# Nanobody swaps against a bacterial MobA-like protein

The target, a MobA-like NTP transferase domain-containing protein: MKPSGPPPPLRAAVLVGGCSTRMGRPKAWLDHGHGPHALHLVRLLQALPEVQEVLLSGPLPPNAPAGISEIPHCPDQVSGIGPVGALLGLFAQHPDSAWLVVGCDLVLLEADLLEWLCRERSPRHPATVPVSPDGRHETVLAIYEPSLRPLLEQMWGESRKSLQRQFSHWFIQTPQVPDVLAGQLVNVNTPEELSQVQPQLSSTS

The starting nanobody: QLQLVESGGGLVQAGGSMRLSCAASRNIINYRLGWHRQAPGKQRELVAKIVGSRIAYADSVKGRFTISRDNTKNTVYLQMNSLKVEDTAVYYCAANRYGSVRIYWGQGTQVTVSS

Structure prediction before any mutation:
């Protein structure tokens, strides 16, 4: 039997949909020390040699900053809330591509965690989804393979919208995030949380 | 503004070789550099990319194509060997400055591989 062919090409998407009312402004446009966060994430992803293209995914929130128009955009055909809707749109646009997906809540994300995730990529599984030290699946810092698409379509057709609930039923790869990188997994959802991470943000490149 | 001008395209028979050049209007040392191609009726796709000292190739061209740069001449090259009919496309040079999201594109050069 011939071994598996070459892995699918890898593309990346920054999820910009779903304006956050908790922060009072769209999470994608918040400035955490490197300019609008979505642009910072695009720059980090563009620096990965493995990544063929970086797109914005989901409906653009209002008042997009300068520079957003320079980036290819994949709007969802279904409501753009959560990674299921985003992934269905991304696979519709590039059905043979794997997708490295990054959400805007990860304000401390740096290149080395992304490089680690690319090294952990398991193309023979439907997804590579890191697990934080507290056991949480990082559904919006993950690589999703084209073989996931039929599973997503079945899940959507059955009105199930939570990837995290489905992971126990699928054979996905779940590498443990090394402790030295786990500090980058801090989610920021409130202005108080943002103020508590500001010193770390000013020290990143 | 960075301007990129491709040259070296044309007609070549299958199995042949061709070298594309991309001249930049300014210093390219702080840029990520790449070659993309677009075949008729298809979306533009990555062919090769240089990021610092790392190089990536599309699987379809590995072992046949080589990307390189000459910073003293502000030029990016694509050496294409063992050309196939499916390599027929318009080839675009791309550059992306570190710290920016903007990608600069050349106007493209046609490569046609005949059987």
């Amino acid at each position: 039997m011939k071994p598996s062919g070459p892995p699918p090409p890898l593309r990346a998407a920054v999820l910009v949909g779903g304006c956050s009312t908790r922060m009072g402004r769209p999470k994608a446009w918040l400035d955490h020390g490197h300019g609008p966060h979505a642009l910072h994430l695009v720059r980090l992803l563009q620096a990965l040699p493995e990544v063929q293209e970086v797109l914005l995914s989901g409906p653009l929130p209002p008042n997009a900053p300068a520079g957003i128009s320079e980036i290819p955009h994949c709007p969802d055909q279904v409501s753009g809330i959560g990674p299921v809707g985003a992934l269905l749109g991304l696979f519709a646009q590039h059905p043979d591509s794997a997708w490295l997906v990054v959400g805007c809540d990860l304000v401390l994300l740096e290149a080395d965690l992304l490089e680690w995730l690319c090294r952990e990529r398991s193309p023979r599984h439907p997804a590579t989804v890191p697990v934080s030290p507290d056991g949480r699946h990082e559904t919006v810092l993950a690589i999703y393979e084209p073989s996931l698409r039929p599973l997503l379509e079945q899940m959507w057709g059955e009105s199930r919208k939570s990837l995290q609930r489905q992971f126990s039923h699928w054979f996905i790869q779940t590498p443990q995030v090394p402790d030295v990188l786990a500090g980058q997994l801090v989610n920021v959802n409130t202005p108080e949380e943002l103020s508590q991470v500001q010193p770390q943000l000013s020290s990143t490149s | 503004q960075l301007q990129l001008v491709e040259s070296g395209g044309g007609l070549v028979q299958a199995g042949g070789s061709m070298r594309l050049s991309c001249a930049a209007s300014r210093n390219i040392i702080n840029y990520r550099l790449g070659w993309h191609r677009q075949a008729p009726g298809k979306q533009r796709e990555l062919v090769a990319k240089i990021v610092g000292s790392r190089i990536a190739y599309a699987d379809s061209v590995k072992g046949r194509f080589t990307i390189s740069r000459d910073n003293t001449k502000n030029t990016v090259y694509l050496q294409m060997n063992s050309l196939k009919v499916e390599d027929t496309a318009v080839y675009y040079c791309a550059a992306n400055r570190y710290g920016s999201v903007r990608i600069y594109w050349g106007q493209g050069t046609q490569v046609t591989v005949s059987s």

The site centres on the target's helical residues L39 to A47 and the following loop, L48 to Q52, with E70, I71, H94 and E115 nearby. Both chains are numbered sequentially, without antibody conventions, and every swap is in the binder. All structures and outcomes here are a model's predictions, plausible but never measured.

## N96D/V101I

In CDR3, N96 grazes target Q46, while V101 nestles against target L39, V42, R43 and I71, its backbone hydrogen-bonding to Q46. Does N96D/V101I loosen the binder's hold?

Yes, the predicted hold is weaker than the start's. The mutant has no reliable pose, so the cause is unclear.

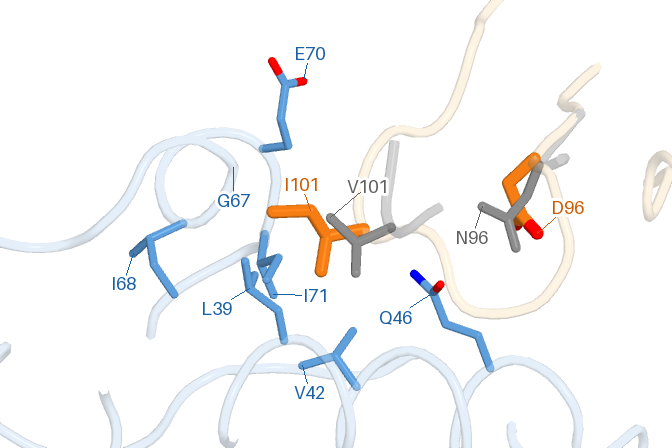
N96D/V101I laid onto the earlier pose near target L39, V42, Q46 and I71, with old side chains gray, new ones orange and target residues blue. These views use one predicted model apiece and draw its polar contacts as dashes; the text follows the consensus of the predictions, so the two can differ.

## Y31F

Y31 in CDR1 makes no lasting target contact. How does Y31F change binding?

Predicted binding stays about the same, and the start remains the running best. Phenylalanine makes no steady contact either, so the hydroxyl seems dispensable.

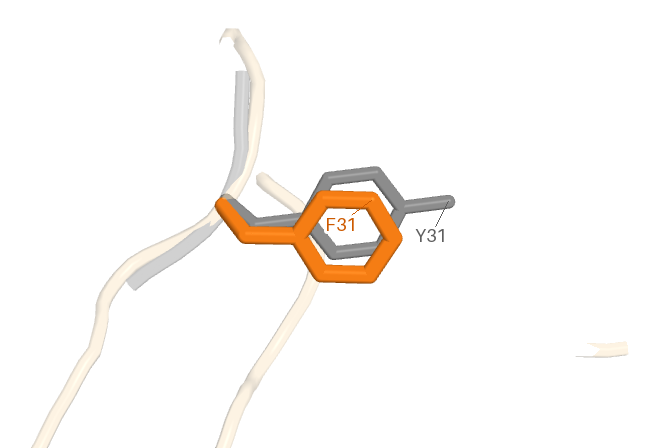
Y31F, with no target residue close enough to draw.

## G99R

G99 in CDR3 brushes target R43. What is the expected outcome of G99R?

Probably diminished binding. No dependable pose emerges, but a positive charge near R43 may be repelled.

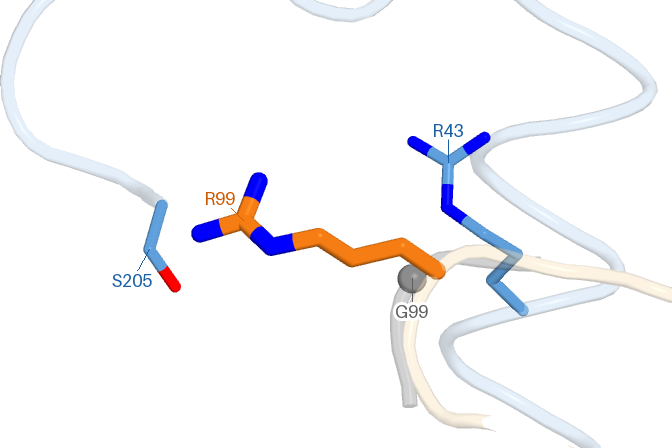
G99R with target R43 and S205.

## V51Y/S100Q

CDR2's V51 rests on target A47 and P49, and CDR3's S100 skims target R43 and Q46. Does V51Y/S100Q reduce the hold?

Yes, the modelled hold is reduced, and the placement is uncertain. Tyrosine may be too bulky here, though glutamine could also be responsible.

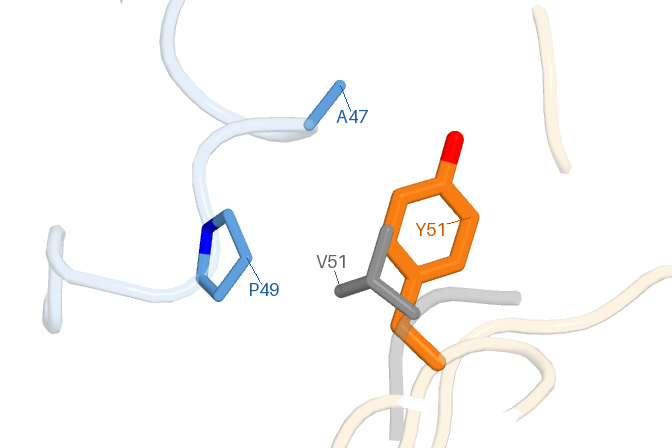
V51Y with target A47 and P49.

## R32Y

R32 in CDR1 lies against target A47. What does R32Y do to binding?

It greatly boosts predicted binding, and this mutant becomes the running best. Tyrosine contacts both Q46 and A47 on the target helix. The gain may come from that packing or from shedding a positive charge near target R43.

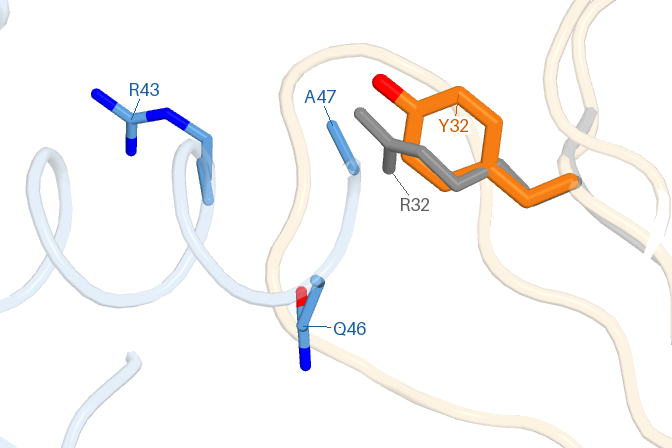
R32Y with target R43, Q46 and A47.

## S100D/R102N

In CDR3, S100 skims target R43 and Q46, and R102 now forms a salt bridge with target E70. What should we expect of S100D/R102N?

Probably much weaker binding than the running best. Aspartate keeps serine's light contacts, while asparagine meets E70 without the salt bridge. Losing that charge pair is a plausible cause, but neither swap is tested alone.

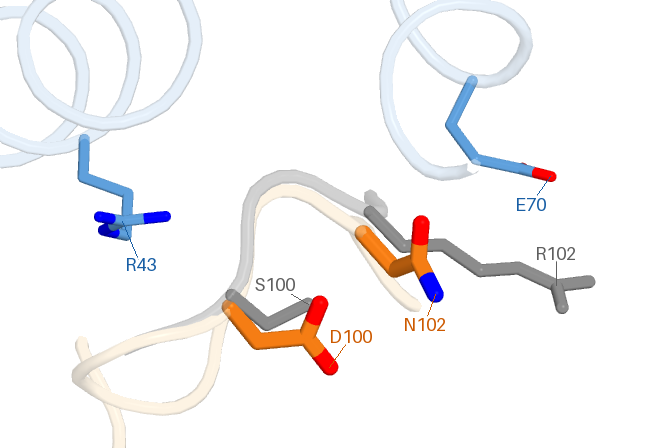
S100D/R102N with target R43 and E70.

## R54L

CDR2's R54 hydrogen-bonds to the backbone of target A47, leans on P49 and forms a salt bridge with E115. Does R54L weaken the grip?

Yes, the predicted grip is far weaker, with no settled pose. Leucine can make neither polar interaction, which likely explains the drop.

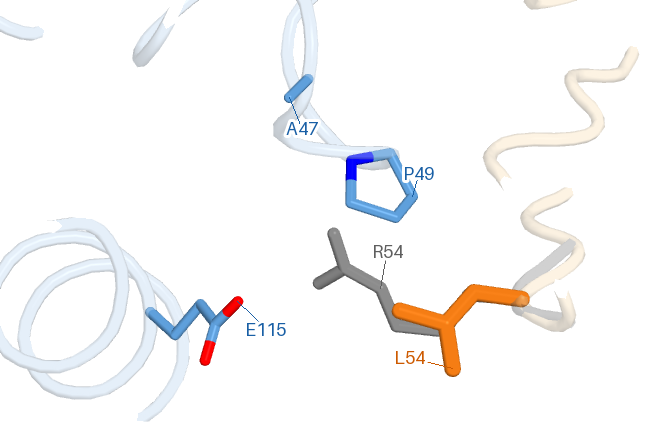
R54L with target A47, P49 and E115.

## I103L

I103 in CDR3 only just reaches target Q46. How does I103L affect binding?

It sharply erodes computed binding. Leucine has no stable target contact, and binder L46 loses a backbone hydrogen bond to target Q52. The altered branching may shift how the binder sits, though the contacts hardly explain so large a loss.

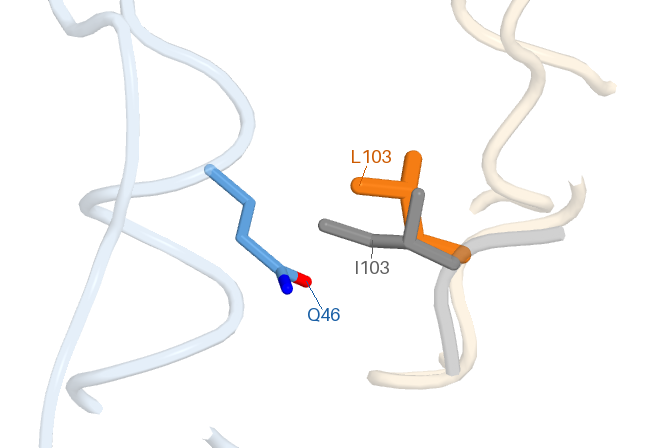
I103L with target Q46.

## A56M

A56 in CDR2 sits against target P49. What is the likely result of A56M?

Binding is predicted to diminish. Methionine reaches target E50 as well as P49, so lost contact is not the explanation. A long side chain may crowd this loop.

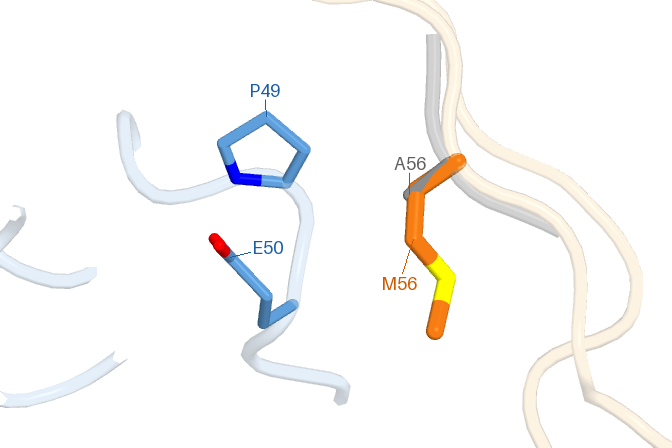
A56M with target P49 and E50.

## K49F/R102K

CDR2's K49 hydrogen-bonds to the backbone of target Q46, L48 and V51 and touches P49. CDR3's R102 pairs with target E70. Does K49F/R102K lessen the hold?

Yes, the modelled hold falls steeply, and no trustworthy pose remains. Phenylalanine cannot donate hydrogen bonds to backbone carbonyls, making it a natural suspect, but R102K may contribute.

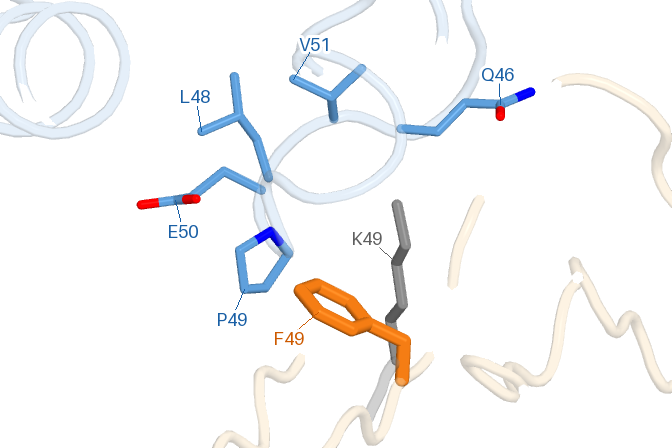
K49F laid onto the earlier pose near target Q46, L48, P49 and V51.

## N30D/N96I

CDR1's N30 has no persistent target contact, and CDR3's N96 grazes target Q46. How does N30D/N96I alter binding?

It erodes predicted binding. D30 still lacks a partner, while I96 presses more closely on Q46. These contacts do not explain the decline.

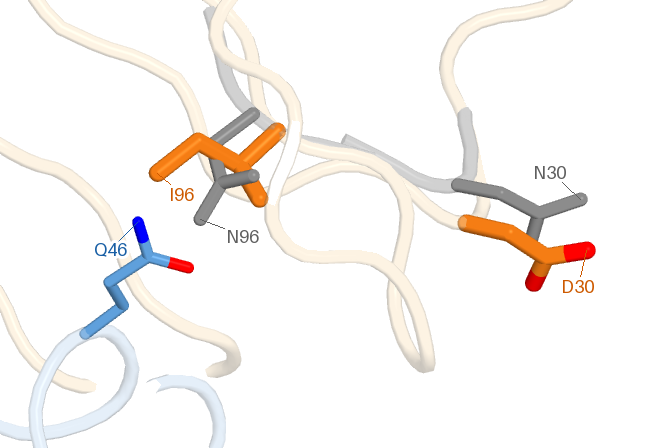
N30D/N96I with target Q46.

## Y32N/R102P

CDR1's Y32 covers target Q46 and A47, and CDR3's R102 bridges to target E70. What outcome is expected from Y32N/R102P?

Probably far weaker binding, with no clear placement. Proline removes the charge and could distort CDR3, though its effect cannot be separated from that of Y32N.

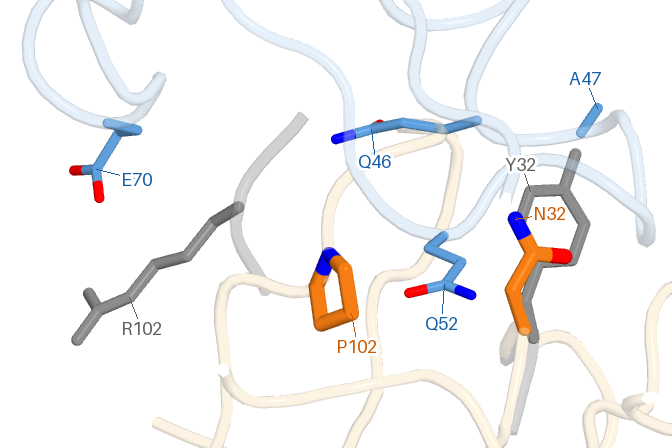
Y32N/R102P laid onto the earlier pose near target Q46, A47, Q52 and E70.

## R54I/V101D

CDR2's R54 engages target A47, P49 and E115, while CDR3's V101 occupies the patch around target L39, V42 and I71. Does R54I/V101D reduce the hold?

Yes, the predicted hold is greatly reduced, and the pose is unresolved. Either mismatch could be responsible: isoleucine cannot form a salt bridge, and aspartate is costly to bury among hydrophobic side chains.

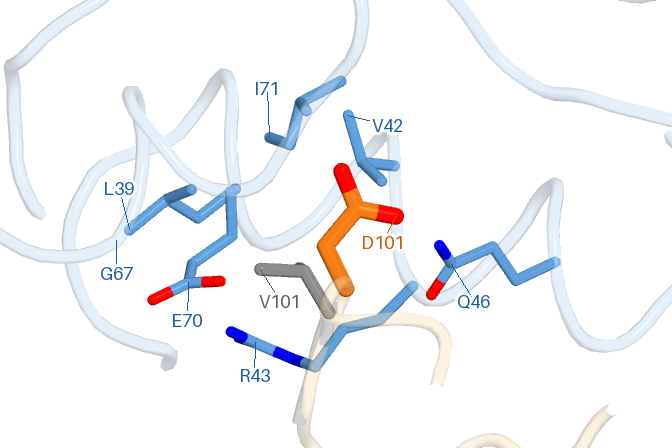
V101D laid onto the earlier pose near target L39, V42, R43 and I71.

## Y32S/G99D

Y32 in CDR1 lies on target Q46 and A47, and G99 in CDR3 brushes target R43. How does Y32S/G99D change binding?

It boosts predicted binding, and both swaps enter the running best. Serine makes no steady contact, aspartate only brushes R43, and binder V101 loses its packing against R43, so the contacts offer little explanation. Aspartate may attract R43 from a distance, and lacking arginine at position 32 may matter more than having a ring. Neither swap can be credited alone.

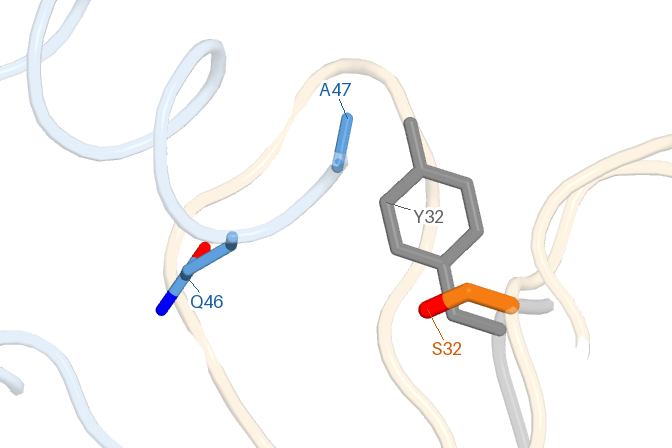
Y32S with target Q46 and A47.

## V51M/R102K

CDR2's V51 rests on target A47 and P49, and CDR3's R102 lies against target E70. What is the forecast for V51M/R102K?

Probably much poorer binding than the new running best, with no convincing pose. Methionine may overfill valine's space, or lysine may fit E70 less well despite keeping the charge.

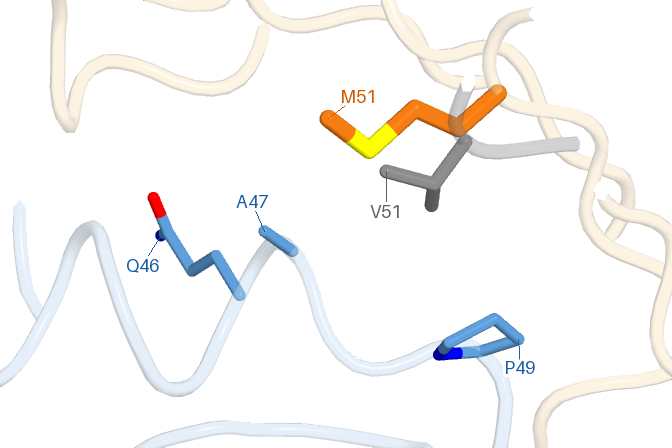
V51M with target Q46, A47 and P49.

## A56L/Y98V

CDR2's A56 now contacts target P49 and E50, and CDR3's Y98 skims target R43. Does A56L/Y98V loosen the grip?

Yes, the computed grip is far looser. Leucine only grazes P49 and E50, and V98 has no lasting contact. Binder V101 regains target R43, but binder K49 loses its hydrogen bond to target Q46, and binder R54 parts from target E115. Bulk at position 56 may displace CDR2, consistent with A56M's decline, although Y98V could share the blame.

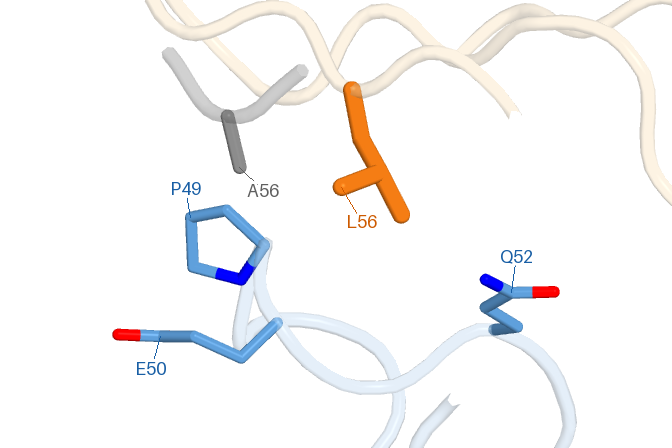
A56L with target P49, E50 and Q52.

## R54G/D99N

CDR2's R54 now forms salt bridges with target E50 and E115 and leans on P49. CDR3's D99 brushes target R43. What does R54G/D99N do to binding?

It severely erodes predicted binding and leaves no reliable pose. Both swaps remove a charge complementary to the target, and the R54L result suggests that losing arginine could suffice.

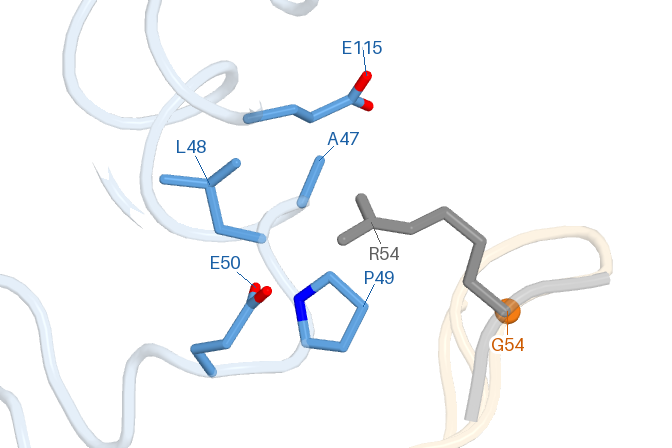
R54G with target P49, E50 and E115.

## The overall best and the target's preferences

The best design carries R32S/G99D relative to the start: QLQLVESGGGLVQAGGSMRLSCAASRNIINYSLGWHRQAPGKQRELVAKIVGSRIAYADSVKGRFTISRDNTKNTVYLQMNSLKVEDTAVYYCAANRYDSVRIYWGQGTQVTVSS

Its predicted binding ranks far above the start's, with moderate confidence in the modelled interface.

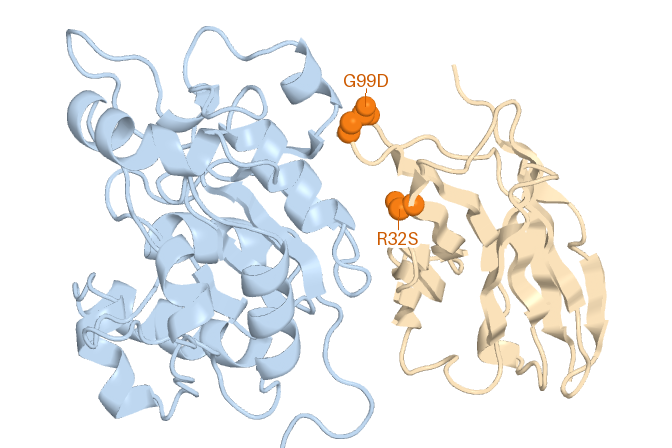
The final complex, with the target pale blue, the binder pale orange and the R32S/G99D side chains as orange spheres.

The predictions favor a CDR2 matched to the target loop: lysine at 49 to donate hydrogen bonds to its backbone, arginine at 54 to reach target E50 and E115, and compact side chains at 51 and 56 against target P49. In CDR3, they favor valine at 101 on the hydrophobic patch and arginine at 102 beside target E70. The evidence for 49, 51, 101 and 102 comes only from paired swaps. Binder framework residues, never varied, complete the interface: Q43 meets target H94, R44 and L46 meet target Q52, and D59 meets target P6 and P7.

Near the target helix, the predictions favor tyrosine over arginine at binder position 32, and better still serine there together with aspartate at 99. They argue against arginine at 99, extra bulk at 51 or 56, and removing the charge at 49, 54 or 102. Even a conservative change, leucine for isoleucine at 103, is predicted to be very costly.